Mutating an antibody Fv against a Roseibium DUF4087 protein

The target is a DUF4087 domain-containing protein from Roseibium: MDGNWKIFRAAGLSVFLTGALGSGWAAAAETRCGWIQNPTPGNWWFTDADETWTIRTQGTPWEPLGMDRIGDISAGDYRKSNGNYGYGCACAEADTSIYEGEPYITAIHSFTQIPLSRCDSDPALAQ

The starting antibody Fv is: VH: EVQLVESGGGLVQPGGSLRLSCAASGFTISDYWMDWVRQAPGKGLEWVADVFAGSGNPIYNQRFKGRFTLSVDRSKNTLYLQMNSLRAEDTAVYYCARGSAPSESAAYWGQGTLVTVSS VL: DIQMTQSPSSLSASVGDRVTITCKASQDIGKYLAWYQQKPGKAPKLLIYSASSLETGVPSRFSGSGSGTDFTLTISSLQPEDFATYYCQQYYDYPFTFGQGTKVEIK

Co-folded model of the target and the binder:
């Protein structure tokens, strides 16, 4: 399949330079809580109540800014599925984008792994 | 400046109802876990319920099964606790808190609102 | 439910003393433990989260340690403003639960 991967710069938030009193800061990110999933090498998703967001897959030429903030989820409260791969529960402050109809995380500003019970107990995060 | 202001406490008869409000300012409630915690006079702390205010569903202490309902109005940046079928043992100061969640920001508590359940 | 047991229930100490309060969980809670300070008529104040992480603005004389089931709050040199009641809380599994409290009084 012949894919042409172009980084689509969404025109972000407009910056108002006109002399108003300090305009509100453009909100770059939202805090999202849900499942952080690394089921196989190089493949990462984040599933919140709204969407299953792609963080990275082996087939893509890029990864989000701040990918290293995720760290080793197997060192926290997590469920293994195969070897060191599996999933955990987390909150992240992240930028998102839709690219060619697919949902992506484009930047991670903070990441905190939290107890599995936070996700297990939320019906909106049910399988 | 982060603030949490509880209101809606007061004197109510057993079997009555009361709705507590927690108005948040200085932050967007939808980015945080939000909690209700209560303390009976002269007693320790008791966790009541919490929610991830952005998109989560409330989780309750089973001791209050079916009597208390936590809700969020994101447009008003406000957390609510609807309390029904109140009993004398529900007499307490009720605190709203930005929970002991995984965030590194300081946890914040309101001043509390007193609920007294008495004939 | 996970029970949290604090020891001692109360203690008397002098300014400058080293104070140690323990908290025992009825099951393994990893590092998901917080410590709170509460003065009469006031809301609780977070001191320590994740068993050992010091909350912003909390003096460095406060420290937390432990994981699993046994946890300790230490005040290295007690100050006049530290006379209060201290609570541990687990946030590993629902319902979240507090210890019964430890009252630190002036000797």

Numbering is sequential along each chain. Antibody residues are marked VH or VL, and unmarked residues belong to the target. All structures and binding outcomes here are predictions, with no measured affinities behind them.

The site on the target combines helical residues S117, R118 and S121, strand residues T31, C33, C91 and T112, and loop residues A49, D77, I114, P115, D122, P123 and A124. In the starting design, R118 forms a salt bridge with VH D50, hydrogen bonds with VL Y94, and lies against VH W33 and VL F96. Around it, VH D31 and VH F52 meet the strands, VH N57 and VH I59 cover S121 to P123, and VL Y32 rests on D77 and P115.

The first step changes P to S at position 102 of VH, where the CDR-H3 proline sits against T112 and I114. Predicted binding is unchanged, and the starting design stays. Serine gives up I114 but adds a hydrogen bond to T112, so the loss and gain may cancel.

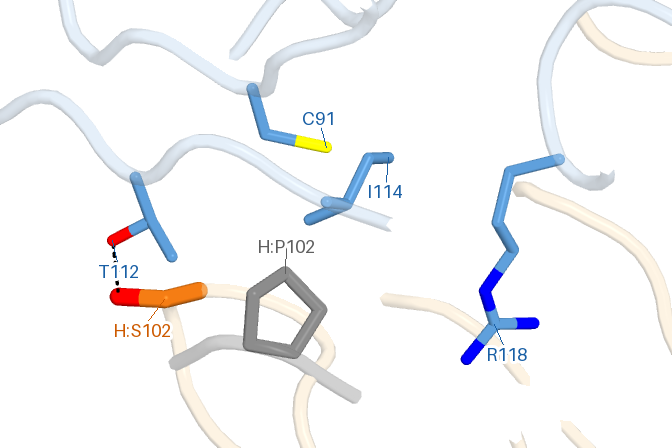
P to S at VH position 102 near C91, T112, I114 and R118, with the old side chain gray, the new one orange and target residues blue. Throughout, dashed lines are the polar contacts of just the one model drawn; a bond that most other predictions lack is treated as absent in the text.

The next step combines P to L at position 102 of VH with A to L at position 106 of VH, where alanine has no stable target contact. Computed binding goes down. VH L102 only grazes T112, and VH L106 stays out of contact. Leucine may fit the proline's space poorly, but either mutation could be responsible.

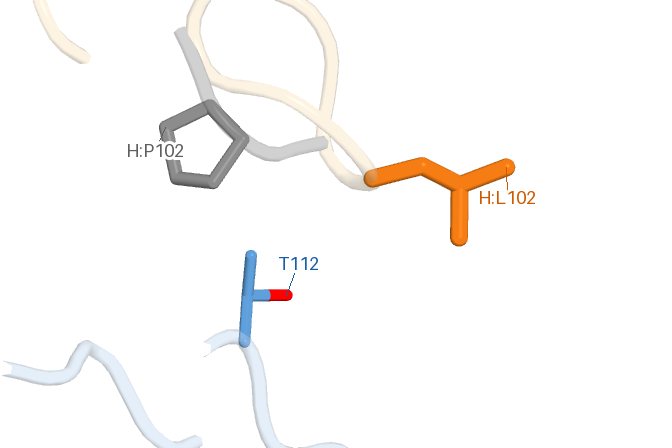
P to L at VH position 102, beside target T112.

In CDR-L3, Y to N at position 94 of VL replaces a tyrosine that lies across S117 and S121 and hydrogen bonds with R118. The predicted effect is strongly negative. Asparagine hardly reaches the serines and loses the bond. VH E104 gains a salt bridge with R118 and contact with I114, but this apparently cannot replace the ring and its hydroxyl.

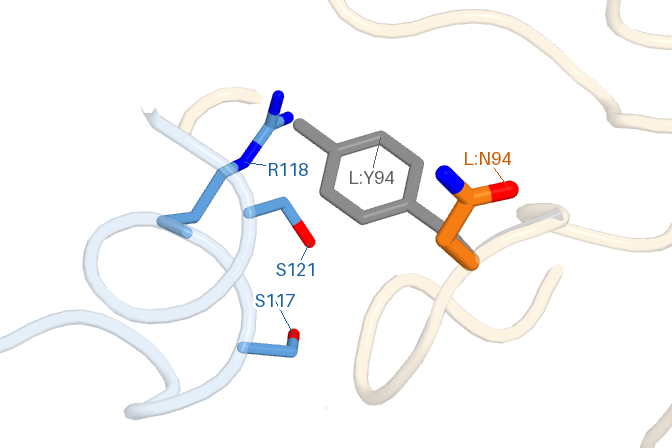
Y to N at VL position 94, with target S117, R118 and S121.

In CDR-H1, W to Q at position 33 of VH exchanges the indole lying against R118 for a flexible amide. The modelled interaction gets much weaker, and no reliable binding pose emerges. A flat aromatic face suits arginine's planar, charged end, and its loss is a plausible cause.

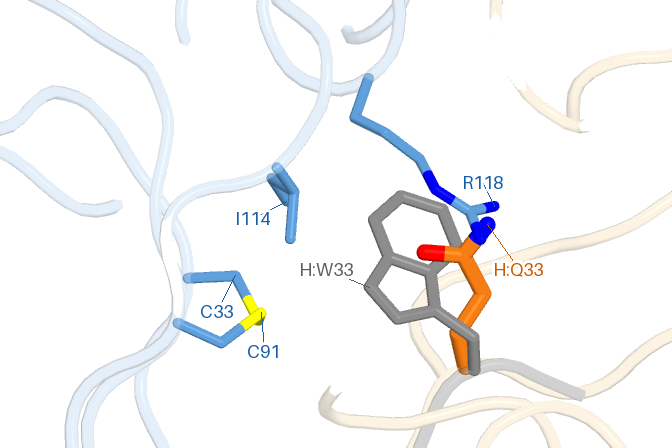
W to Q at VH position 33, with target C33, C91, I114 and R118.

S to G at position 100 of VH removes a small CDR-H3 side chain that just brushes R118. The variant performs about the same in silico and is not kept. Glycine makes similarly faint contact, suggesting that the serine contributes little in this design.

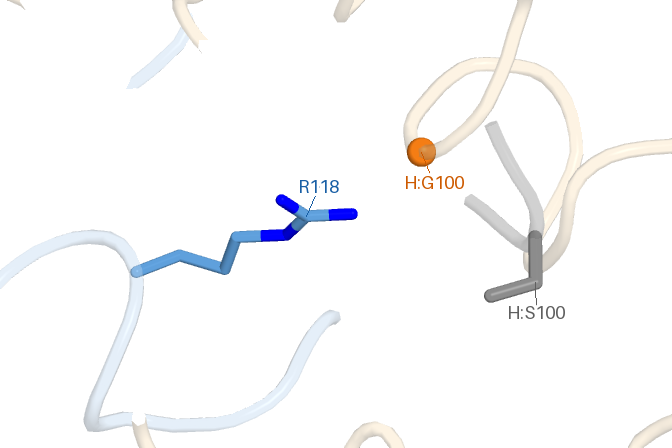
S to G at VH position 100, beside target R118.

Another step pairs W to H at position 33 of VH with Y to A at position 94 of VL. Both original residues touch R118, and the tyrosine also covers S117 and S121. Predicted binding is greatly reduced, and the Fv cannot be placed with confidence. Shrinking two neighbours of R118 probably removes too much support, though their shares cannot be separated.

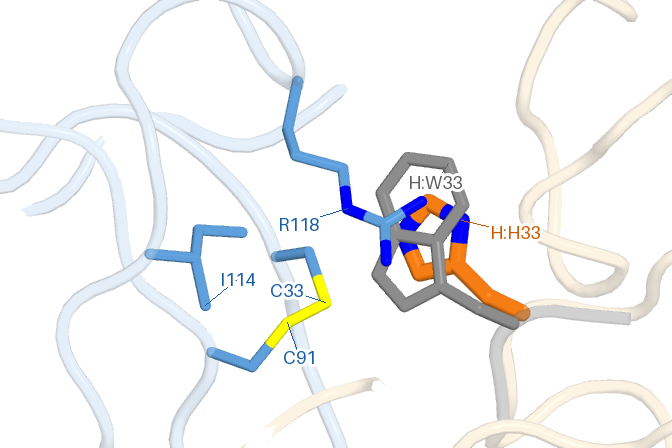
W to H at VH position 33, with target C33, C91, I114 and R118.

Next, W to Y at position 33 of VH comes with D to N at position 93 of VL. The tryptophan contacts R118, while the aspartate skims S117. Computed binding goes up, making this the best design so far, and both mutations carry forward. VH Y33 keeps R118 and also reaches target C33 and C91, while VL N93 still only skims S117. The contacts point to a better-fitting ring, but removing the aspartate's charge could also matter.

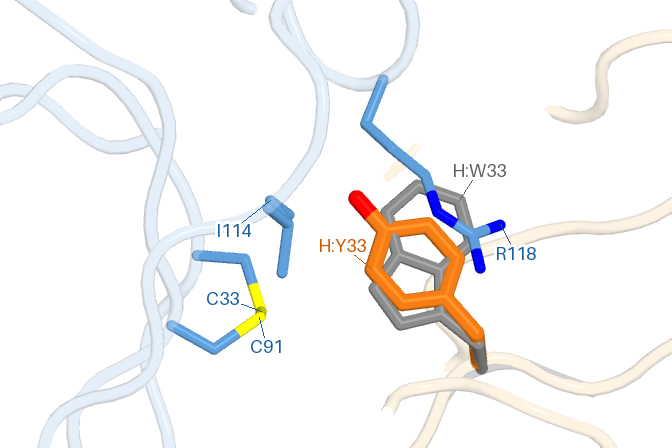
W to Y at VH position 33, with target C33, C91, I114 and R118.

On this background, E to V at position 104 of VH is combined with Y to K at position 92 of VL. The glutamate lightly touches R118, and the tyrosine rests on D77 and has a backbone hydrogen bond with S117. The pair underperforms by a wide margin in silico. Valine makes no stable contact, and lysine keeps the backbone bond but loses D77. The pose shifts and VL Y94 loses its bond to R118, so the disturbance seems to reach the centre of the interface.

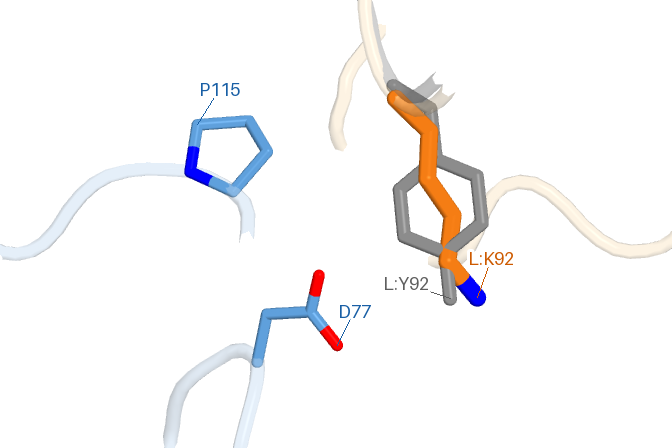
Y to K at VL position 92, with target D77 and P115.

N to P at position 93 of VL alters a residue in only marginal contact with S117. Computed binding drops sharply, leaving no dependable pose. Since aspartate and asparagine are both accommodated here, proline's constrained backbone may distort the loop that presents VL Y92 and VL Y94.

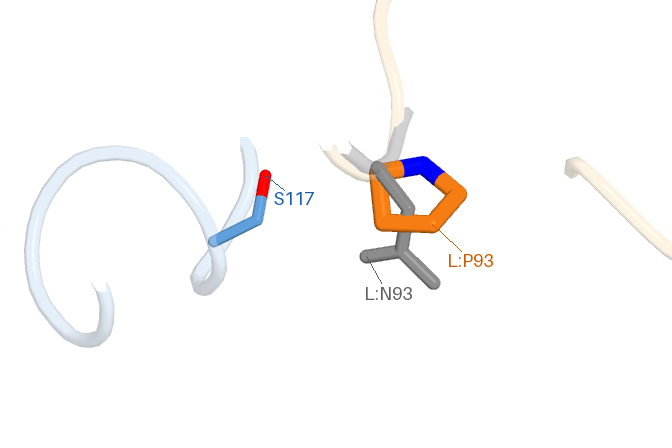
N to P at VL position 93, beside target S117.

In CDR-H3, P to S at position 102 of VH now accompanies E to S at position 104 of VH. The proline grazes T112 at this stage, and the glutamate grazes R118. The predicted effect is negative. VH S102 lightly touches T112 and I114, while VH S104 has no lasting contact. The first mutation was neutral alone, albeit on the starting design, so losing a negative charge near R118 is the likelier cause.

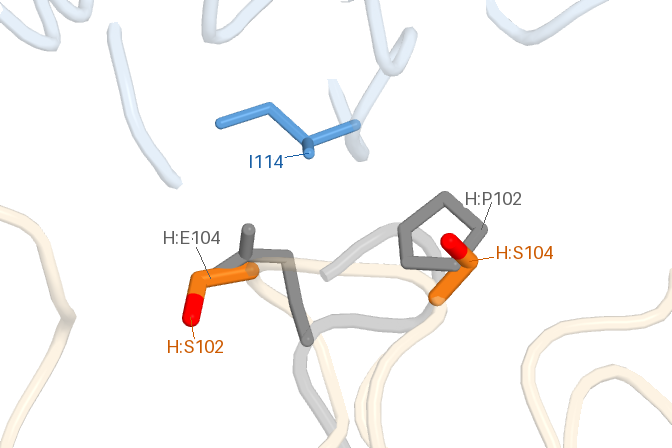
P to S at VH position 102 and E to S at VH position 104, with target I114.

Y to R at position 94 of VL replaces the ring that contacts S117, R118 and S121, along with its hydrogen bond to R118. The modelled interaction gets far weaker, and the pose is uncertain. As with asparagine and alanine here, the aromatic surface is gone, and the new positive charge may also repel R118.

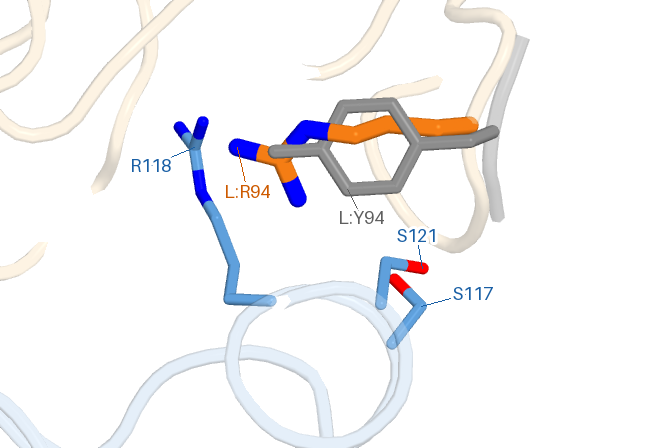
Y to R at VL position 94, with target S117, R118 and S121.

In CDR-H2, F to Y at position 52 of VH adds a hydroxyl to a ring seated on target T31 and C33. Predicted binding is reduced. Tyrosine retains only C33, and two hydrogen bonds disappear: VH D31 to T31, and the backbone bond between VH N57 and D122. The hydroxyl may push the ring out of a snug position.

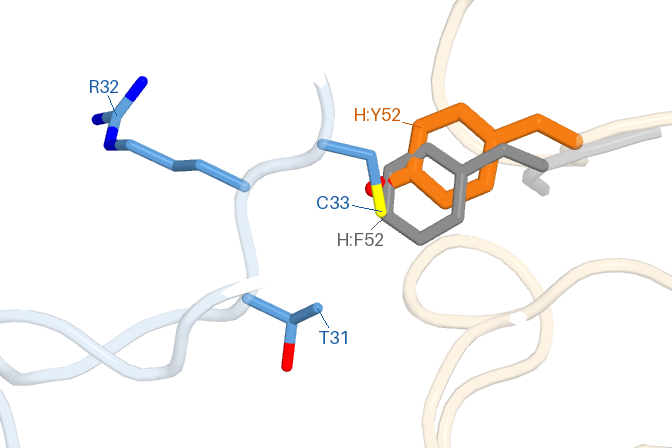
F to Y at VH position 52, with target T31, R32 and C33.

The following step joins Y to T at position 33 of VH with F to I at position 52 of VH. Together these rings cover target T31, C33, C91 and R118. The variant underperforms in silico. Threonine scarcely reaches R118, while isoleucine contacts C33 and R118. VH A53 picks up T31 and VH S55 bonds to D122, but the hydrogen bonds of VH D31 and VH N57 are lost, as is VL Y92's contact with D77. The rearrangement seems not to repay the loss of both rings.

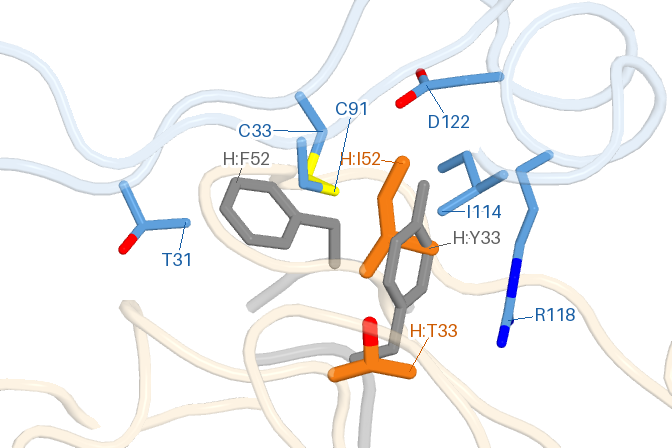
F to I at VH position 52 and Y to T at VH position 33, with target T31, C33, C91, I114, R118 and D122.

In CDR-L1, Y to F at position 32 of VL removes the hydroxyl from the ring resting on D77 and P115. The predicted effect is strongly negative, with no trustworthy pose. A polar group on the ring may be useful near D77, but the contacts do not explain so large a loss.

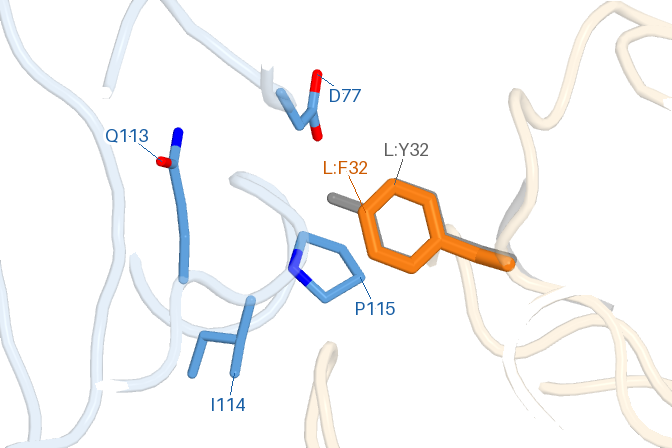
Y to F at VL position 32, with target D77, Q113, I114 and P115.

G to F at position 56 of VH puts a large ring where a CDR-H2 glycine just brushes D122. Computed binding goes down. The ring finds no steady partner, and VH N57 trades its backbone hydrogen bond with D122 for simple packing, although VL Y32 gains a bond to the D77 backbone. Glycine may allow a loop shape that phenylalanine disfavors.

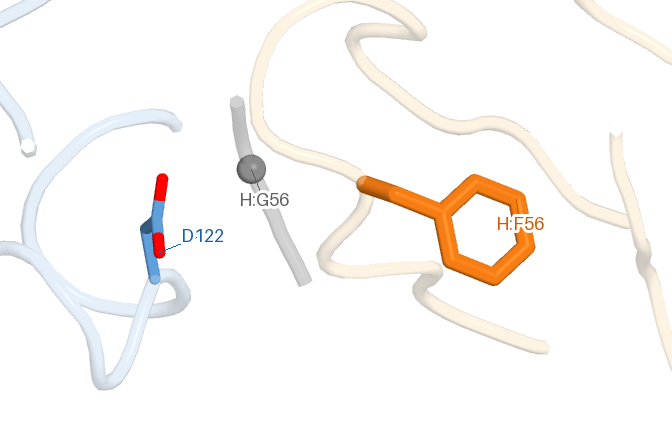
G to F at VH position 56, beside target D122.

Y to W at position 32 of VL enlarges the ring that meets D77 and P115. The modelled interaction gets stronger, and the mutation joins the best design so far. Tryptophan contacts only P115, so the gain does not come from reaching more residues. Its broad face may stack better on the proline, and unlike phenylalanine it retains a polar group.

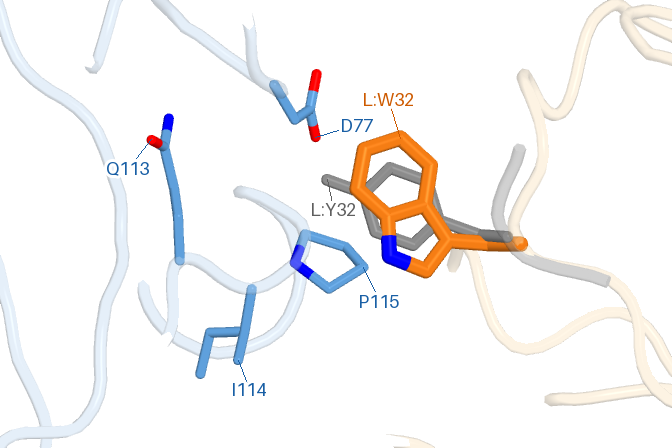
Y to W at VL position 32, with target D77, Q113, I114 and P115.

Y to F at position 33 of VH takes the hydroxyl off a ring that now touches target C33 and R118. Predicted binding is reduced, so tyrosine stays. Phenylalanine keeps only R118, which loses its hydrogen bond with VH S100 and its contact with VH A101. VH N57 still bonds to D122, though no longer through the backbone. The hydroxyl probably helps seat the ring and its neighbours.

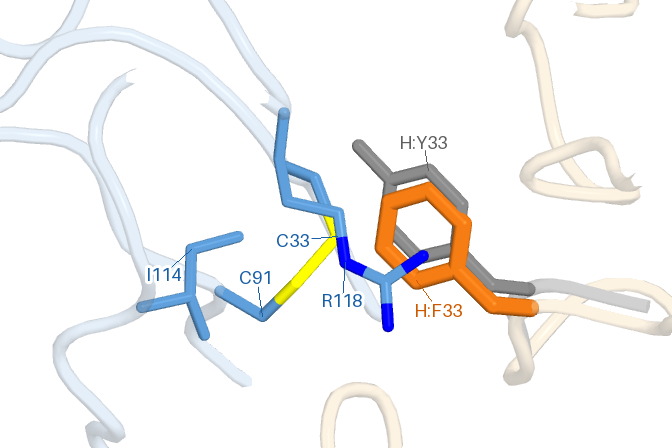
Y to F at VH position 33, with target C33, C91, I114 and R118.

The best design overall carries W to Y at position 33 of VH, Y to W at position 32 of VL, and D to N at position 93 of VL. It far outperforms the starting design in silico, and its interface is predicted with confidence.

Its sequence is: VH: EVQLVESGGGLVQPGGSLRLSCAASGFTISDYYMDWVRQAPGKGLEWVADVFAGSGNPIYNQRFKGRFTLSVDRSKNTLYLQMNSLRAEDTAVYYCARGSAPSESAAYWGQGTLVTVSS VL: DIQMTQSPSSLSASVGDRVTITCKASQDIGKWLAWYQQKPGKAPKLLIYSASSLETGVPSRFSGSGSGTDFTLTISSLQPEDFATYYCQQYYNYPFTFGQGTKVEIK

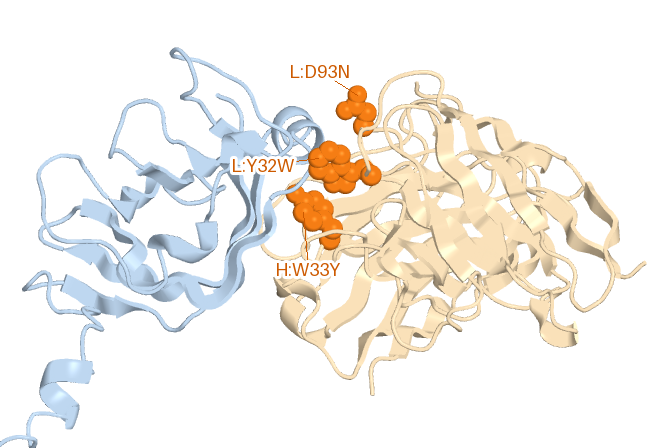
The final complex, with the target pale blue, the Fv pale orange and the mutated side chains as orange spheres.

The predictions favor a binder that encloses target R118. VH D50 supplies the opposite charge, VH Y33, VL Y94 and VL F96 supply aromatic surfaces, and VH S100 and VH A101 add a hydrogen bond and packing. Tyrosine is the preferred residue among those tried at VH position 33 and VL position 94. On the flanks, the models favor phenylalanine at VH position 52 against T31 and C33, and tryptophan at VL position 32 against P115, while retaining VL Y92 beside D77 and the backbone bond between VH N57 and D122.

The predictions argue against small or positive residues in place of the rings around R118, phenylalanine at VH position 33 or VL position 32, proline at VL position 93, and a bulky ring at VH position 56. Keeping VH E104 also looks prudent, although that evidence comes only from paired mutations.